Single-residue variants of an antibody Fv against an acyl carrier protein

S40 sat at the centre of the site studied here, at the start of a helix in an acyl carrier protein from Actinomycetes. In proteins of this family, the serine of the conserved DSL motif carries the phosphopantetheine arm to which acyl chains are attached. Around it the target presented a largely acidic surface, with D22, D30, D31, E34, D39, D42 and D67, interrupted by the basic residues R24 and R33 and by the small, exposed G25 and G37.

The target sequence was: MSTHDMDELVRGALHEIAPEADLRGLAPADDLRETLGLDSLDFLQLVEVLSERTGVRIDEDDYPRLDTLAGTVEFLTSAPQRS

The binder was an antibody Fv, whose heavy and light chains are each numbered sequentially from their first residue.

The starting design (VH, then VL) was: VH: DVQLQESGPSLVKPSQTLSLTCSVTGDSVRIRAWSWIRKFPGNRLEYMGYVRNSRITIYNPSLKSRISITRDTSKNQYYLDLNSVTTEDTATYYCANAMAKYWGQGTLVTVSA VL: DIVLTQSPATLSVTPGNSVSLSCRASQSILNDLHWYQQKSHESPRLLIKYASTLLSGIPSRFSGSGSGTDFTLSINSVETEDFGMYFCQQNFGSGRTFGGGTKLEIK

Co-folded model of the target and the binder:
Amino acid sequence: MSTHDMDELVRGALHEIAPEADLRGLAPADDLRETLGLDSLDFLQLVEVLSERTGVRIDEDDYPRLDTLAGTVEFLTSAPQRS
Amino acid sequence: DVQLQESGPSLVKPSQTLSLTCSVTGDSVRIRAWSWIRKFPGNRLEYMGYVRNSRITIYNPSLKSRISITRDTSKNQYYLDLNSVTTEDTATYYCANAMAKYWGQGTLVTVSA
Amino acid sequence: DIVLTQSPATLSVTPGNSVSLSCRASQSILNDLHWYQQKSHESPRLLIKYASTLLSGIPSRFSGSGSGTDFTLSINSVETEDFGMYFCQQNFGSGRTFGGGTKLEIK
């Protein structure tokens, strides 16, 4: 999957967990949780959606790599799939 | 660089509404989540609430009946209104982004007759 | 509300010694625990986010550990500039809260 296609997937997951979120100003280096005002329950839901849609296992040790949109795309693009 | 600056009165009488403004430079009020936090005498911090970039507000339950956080994206400002204040609302008030990485300098508000 | 209990309330230390500050949550908050420093007449400064992630520009003598309910901020070889208040803070649910603080003072 290309980085462009993965970016679209991640943005779709963000929209699902926060349907009223304004993603127009979300830059690749922006901290996702800080920018969108997500709490940990929102973040865990995001992780679940991302893992389901990509087949990538996401463990707690991986969470620091998911701080930004760019980091999330990079992690999901480079991680081995479980299925 | 992101900078936040509180402004408003330093003295408010009991039963009045405390109204503060946070002016934001170096970032957009529209696209981030923004908060108000206060520090009481005796070094206790209280997270008062925040507004998400979707305009949804999340308030501390202890304040929910009295607090309002709003924003004006054209002025790049956001606001705190705290109704029906008492002397127990005397504190230093900070604006900050929702994660509280960037903080204003703080403004002391005294509630006194 | 999730209560964060910090201990000790006051910690006296000679510069050069190492210290550990404790924060205990009333329920599991996973790793959603953040540490702030506040010196006299200054705004709070975020040191560590998500239990263990050191912010850019914060000296490496600061470190954080823990998950679930028990969290520790460690300062290796305390310097005179480190004295002040330290607060933990959680963003796990809608009720964001701070701990009561630990005062780090010169012995």

All structures and all effects on binding described below were computed; none was measured. Each variant carried one edit to the incumbent, the best design so far, and replaced it only if it ranked higher.

1. The first variant carried light F92I, in CDR-L3. It was expected to be a weaker binder than the incumbent, which was retained. In the incumbent, F92 lay against the target's S40 and L41 and also formed a backbone-to-backbone hydrogen bond with S40. No reliable placement was obtained for I92, so its own contacts could not be read. Isoleucine is greasy but lacks the flat aromatic ring, and the loss of that ring probably accounts for the result.

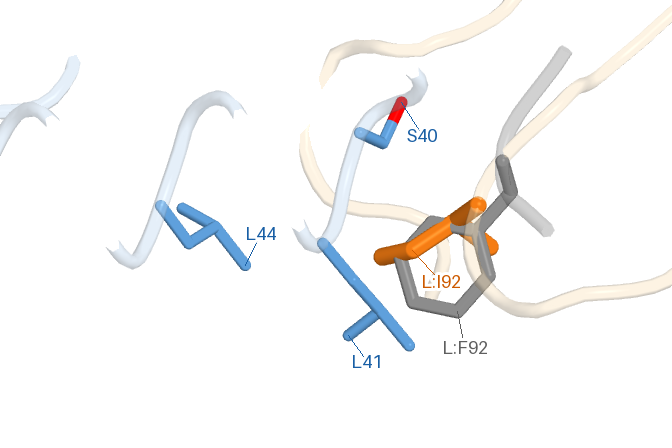
Close-up of light F92I, with the old side chain in gray, the new one in orange and the target's S40, L41 and L44 in blue. In every panel, a dashed line is a polar contact in that particular model; the text counts only contacts that most of the models share.

2. Light R96Y, also in CDR-L3, ranked lower in predicted binding, and the incumbent stood. R96 had made only marginal contact with the target's G37, L38 and D39, and the model did not place Y96 with confidence. Tyrosine brings an aromatic ring but no positive charge, which may matter beside the acidic D39.

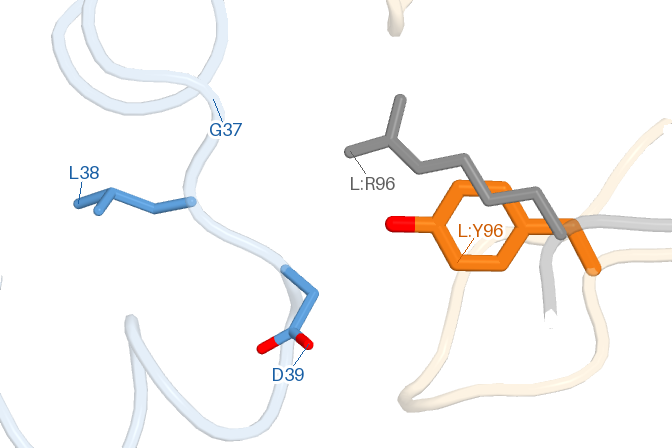
Close-up of light R96Y near the target's G37, L38 and D39.

3. The edit heavy Y50S fell in CDR-H2, and its predicted effect was negative; the incumbent was kept. The side chain of Y50 had hydrogen-bonded to the backbone of the target's G37 while its ring covered the same glycine. The position of S50 was not resolved reliably. Serine retains a hydroxyl group but is far smaller, so it probably could not cover G37 as tyrosine had.

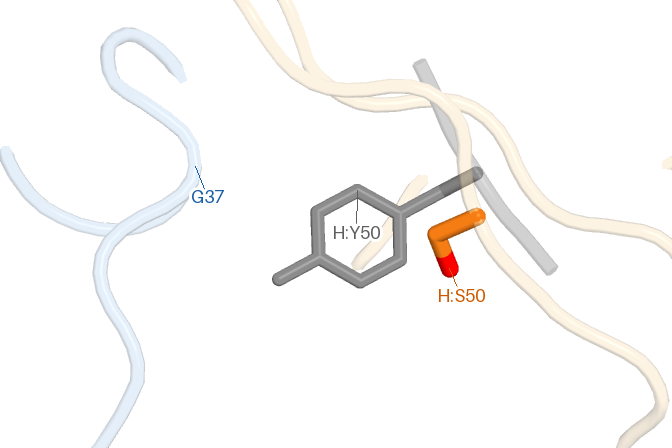
Close-up of heavy Y50S beside the target's G37.

4. With heavy R52E, two positions further along CDR-H2, the predicted effect was strongly negative and the incumbent did not change. R52 had formed a salt bridge with the target's D42, and its side chain had also hydrogen-bonded to the backbone of G37 and rested against that residue. The model gave no dependable position for E52. The likely reason is charge: glutamate is negative and would be repelled by D42 where arginine had been attracted.

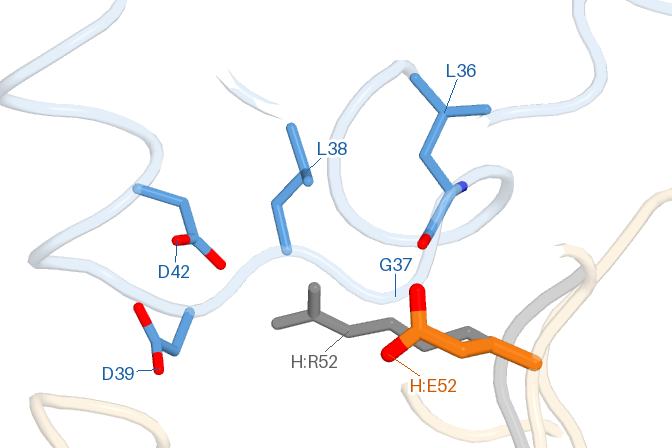
Close-up of heavy R52E, the variant laid onto the earlier design's pose, with the target's L36, G37, L38, D39 and D42.

5. Light Y50K, in CDR-L2, was expected to be a weaker binder, so the incumbent remained. Y50 had both hydrogen-bonded to the target's R33 and lain against it. The lysine could not be positioned with confidence. Because lysine and R33 are both positively charged, repulsion between them is a plausible cause.

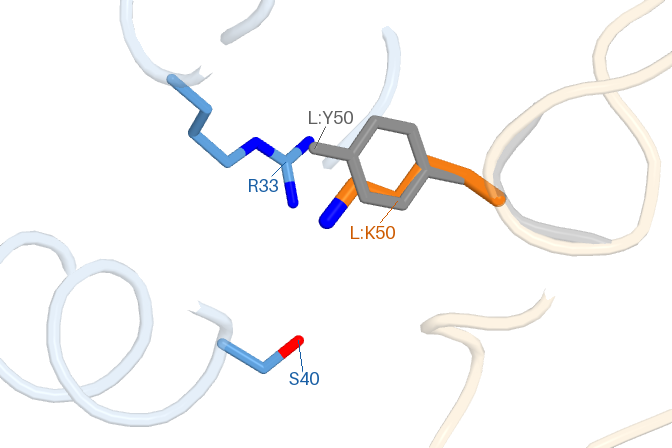
Close-up of light Y50K, the variant laid onto the earlier design's pose, with the target's R33 and S40.

6. The next variant returned to the heavy chain with Y50W. It ranked below the incumbent in predicted binding and was not carried forward. The residue replaced was again the tyrosine that covered the target's G37 and hydrogen-bonded to its backbone, and W50 received no trustworthy placement. Tryptophan keeps an aromatic surface, but it is bulkier and has no hydroxyl group; either difference could have been responsible.

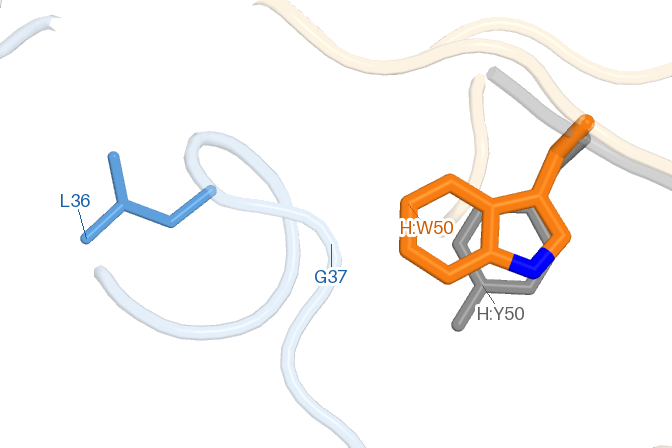
Close-up of heavy Y50W, the variant laid onto the earlier design's pose, with the target's L36 and G37.

7. Light Y50H left the predicted ranking essentially unchanged, and the incumbent was retained. Here the new residue was placed clearly: H50 hydrogen-bonded to the target's R33 and lay against it, just as Y50 had done. Histidine is aromatic and polar, and is mostly uncharged at neutral pH, which probably let it stand in for tyrosine where lysine had not.

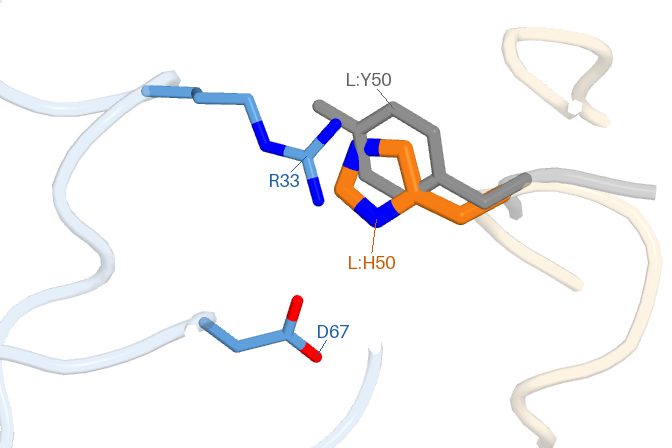
Close-up of light Y50H, with the target's R33 and D67.

8. In CDR-L3, light N91H had a negative predicted effect, leaving the incumbent in place. N91 had met the target through a backbone-to-backbone hydrogen bond with S40, not through its side chain. The modelled position of H91 was too uncertain to interpret. Since histidine has a backbone capable of the same kind of bond, the recorded contact does not explain the loss; the greater size of the new side chain is only a possible cause.

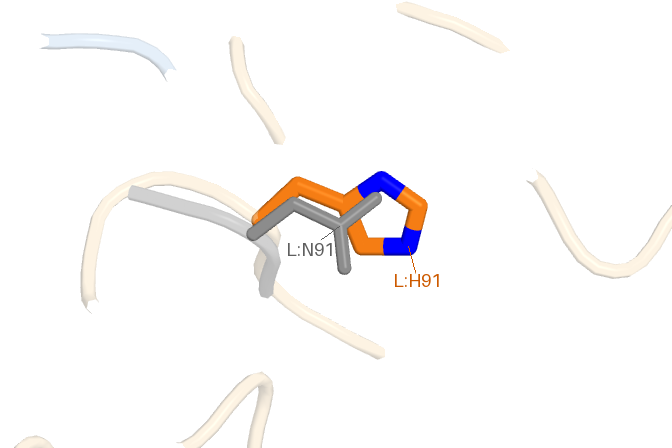
Close-up of light N91H, with no target residue close enough to be drawn.

9. Light F92P revisited the phenylalanine beside S40, and this variant too ranked lower than the incumbent in predicted binding. F92 had supplied a ring against the target's S40 and L41 as well as a backbone hydrogen bond with S40. P92 could not be placed reliably. Proline has no aromatic ring and a reduced capacity for backbone hydrogen bonding, so both parts of the original contact were probably compromised. The isoleucine variant shared only the first of these defects, which suggests that the ring matters in its own right.

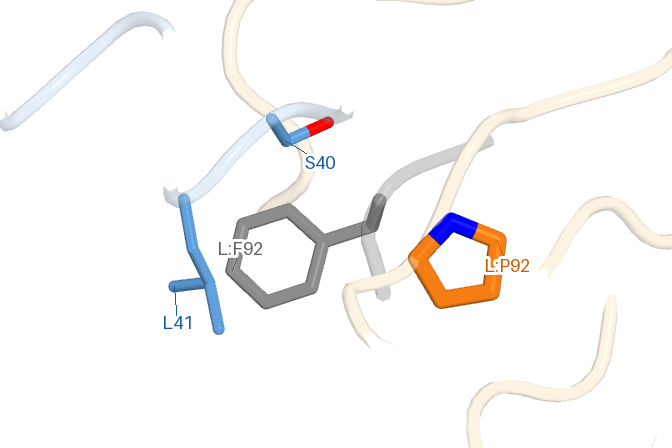
Close-up of light F92P, with the target's S40 and L41.

10. Heavy I56Y, near the end of CDR-H2, was predicted to bind less well, and the incumbent was kept. I56 had only grazed the target's E20, and no secure position was found for Y56. So slight a contact does not explain the decline, although the larger tyrosine may have fitted poorly at the edge of the interface.

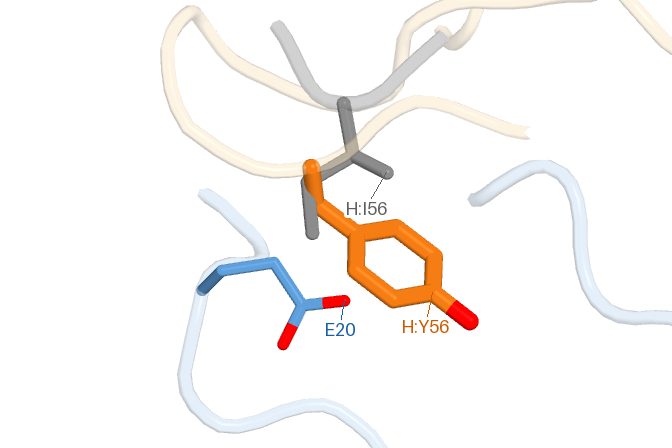
Close-up of heavy I56Y, with the target's E20.

11. For heavy I31V, in CDR-H1, the computed ranking was about level with that of the incumbent, which therefore stayed. I31 had rested against the target's G25, and V31 did the same. Valine is slightly smaller than isoleucine but equally nonpolar, and this contact apparently tolerated the difference.

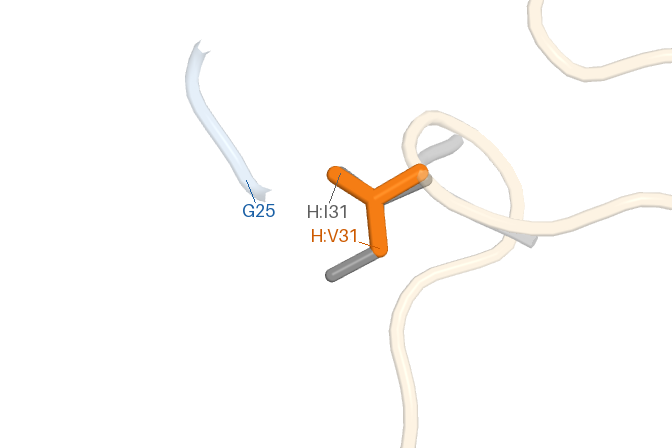
Close-up of heavy I31V, with the target's G25.

12. Heavy A100P, in CDR-H3, had a strongly positive predicted effect and became the new incumbent; the edit was carried into every later variant. Neither A100 nor P100 had a lasting contact with the target, so the contacts do not explain the gain. Proline is more rigid than alanine and may have favored a helpful shape of the loop between M99 and K101, but this remains a conjecture.

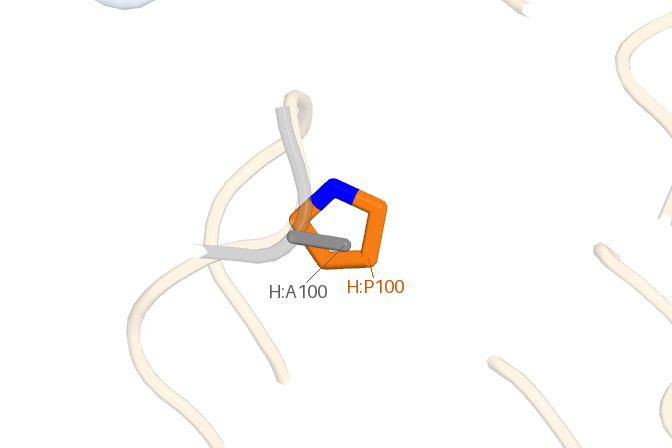
Close-up of heavy A100P, with no target residue close enough to be drawn.

13. Heavy Y50F, now made on the design containing P100, was expected to be a much weaker binder, and the incumbent was unchanged. Y50 still covered the target's G37 and hydrogen-bonded to its backbone, whereas F50 was not placed with confidence. Phenylalanine differs from tyrosine only in lacking the hydroxyl group, so the probable cause is the loss of that side-chain hydrogen bond. Ring and hydroxyl thus both appeared necessary at this position, in keeping with the serine and tryptophan results.

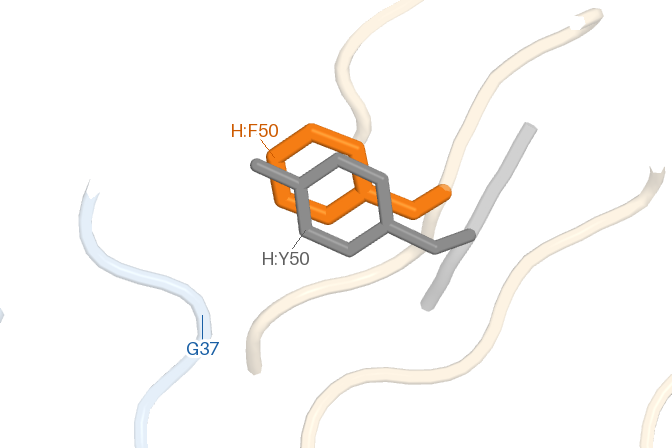
Close-up of heavy Y50F beside the target's G37.

14. Heavy R52H ranked far lower in predicted binding than the incumbent, which was retained. The arginine had bridged to the target's D42 and had held G37 through a hydrogen bond to its backbone and through direct packing. No dependable pose emerged for H52. Histidine is shorter and mostly neutral, and so is a poor substitute for an extended, fully charged side chain. Together with the glutamate result, this suggests that the positive charge at position 52 is important.

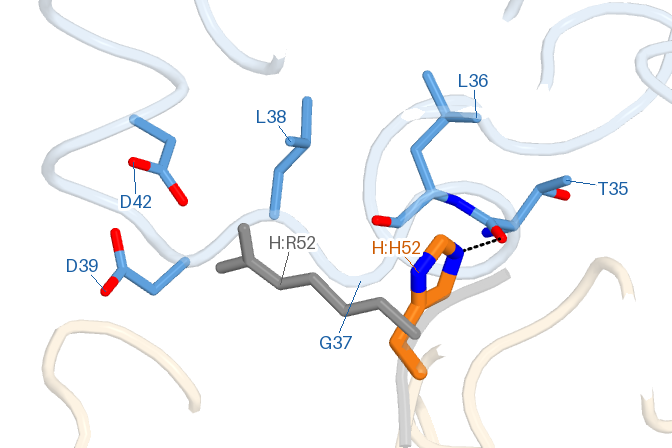
Close-up of heavy R52H, with the target's T35, L36, G37, L38, D39 and D42.

15. Light R96Q, in CDR-L3, had a strongly negative predicted effect, and the incumbent was kept. The contacts of R96 with the target's G37, L38 and D39 had been slight, and Q96 was not confidently placed. Glutamine is polar and flexible but uncharged. Tyrosine and glutamine have little in common except the absence of arginine's positive charge, which is therefore the likeliest shared reason for the two losses.

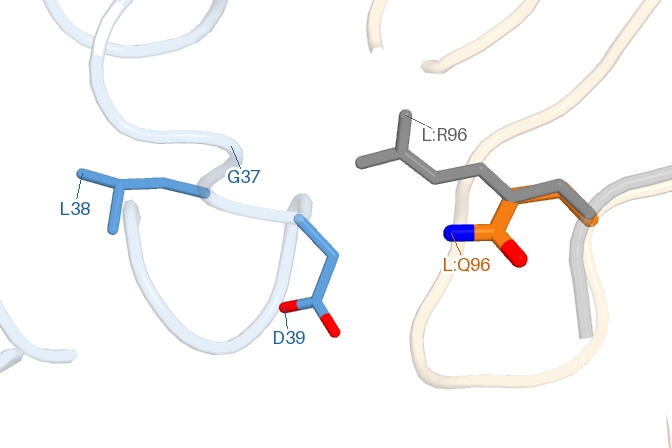
Close-up of light R96Q, with the target's G37, L38 and D39.

16. Heavy A33Y, in CDR-H1, was predicted to be a far weaker binder and did not displace the incumbent. A33 had formed a backbone-to-backbone hydrogen bond with the target's T35. The placement of Y33 was unreliable. Tyrosine is much larger than alanine, and its bulk may have prevented the two chains from approaching closely enough for that bond.

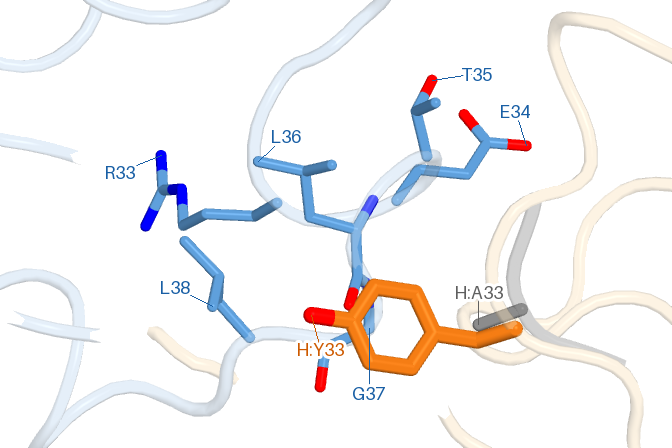
Close-up of heavy A33Y, the variant laid onto the earlier design's pose, with the target's R33, E34, T35, L36, G37 and L38.

17. Heavy K101R, beside P100 in CDR-H3, ranked higher in predicted binding and became the new incumbent. K101 had hardly reached the target's E34, whereas R101 lay against it and formed a salt bridge with it. Both side chains are positive, but arginine's larger charged group probably engaged the glutamate more fully. Contacts also appeared elsewhere: heavy R52 now touched the target's L38, and light Y50 hydrogen-bonded to D31 and lay against it. How much these added is unknown.

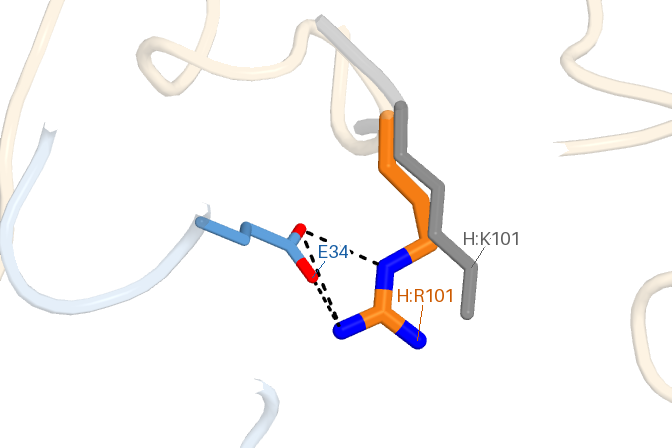
Close-up of heavy K101R, with the target's E34.

The best design overall was the last incumbent, which differed from the start by heavy A100P and K101R and was predicted to be a much stronger binder.

The final design (VH, then VL) was: VH: DVQLQESGPSLVKPSQTLSLTCSVTGDSVRIRAWSWIRKFPGNRLEYMGYVRNSRITIYNPSLKSRISITRDTSKNQYYLDLNSVTTEDTATYYCANAMPRYWGQGTLVTVSA VL: DIVLTQSPATLSVTPGNSVSLSCRASQSILNDLHWYQQKSHESPRLLIKYASTLLSGIPSRFSGSGSGTDFTLSINSVETEDFGMYFCQQNFGSGRTFGGGTKLEIK

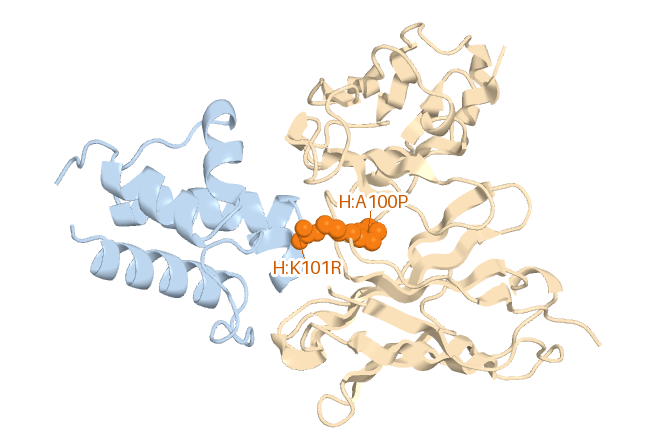
The whole final complex, with the target in pale blue, the binder in pale orange and the side chains that differ from the start shown as orange spheres.

Taken together, the predictions favor a binder that sets positive side chains against the target's acidic residues and aromatic ones beside G37 and S40. On the heavy chain, position 52 calls for arginine, which reaches both D42 and G37; a negative or shorter, mostly neutral residue there is best avoided. Position 50 calls for tyrosine specifically, since serine, phenylalanine and tryptophan were all predicted to be worse. Position 101 favors arginine over lysine, opposite E34. Position 33 is better left small, while position 31 accepts either isoleucine or valine against G25.

On the light chain, phenylalanine is favored at position 92, next to S40 and L41, and arginine at position 96, where the final model showed a hydrogen bond to the backbone of L38. Position 50 accepts tyrosine or histidine, but lysine is disfavored near R33. Light N91 and heavy I56 are also better kept, though the reasons are unclear.

The largest single gain came from heavy P100, which did not touch the target, so residues that may shape a loop deserve attention alongside those in contact. Heavy R30 and R32, and light D32 and K49, also made polar or charged contacts in the final model, with D22, D30, S40 and D31 respectively. None of these four was varied, and their importance remains an expectation drawn from the modelled structure alone.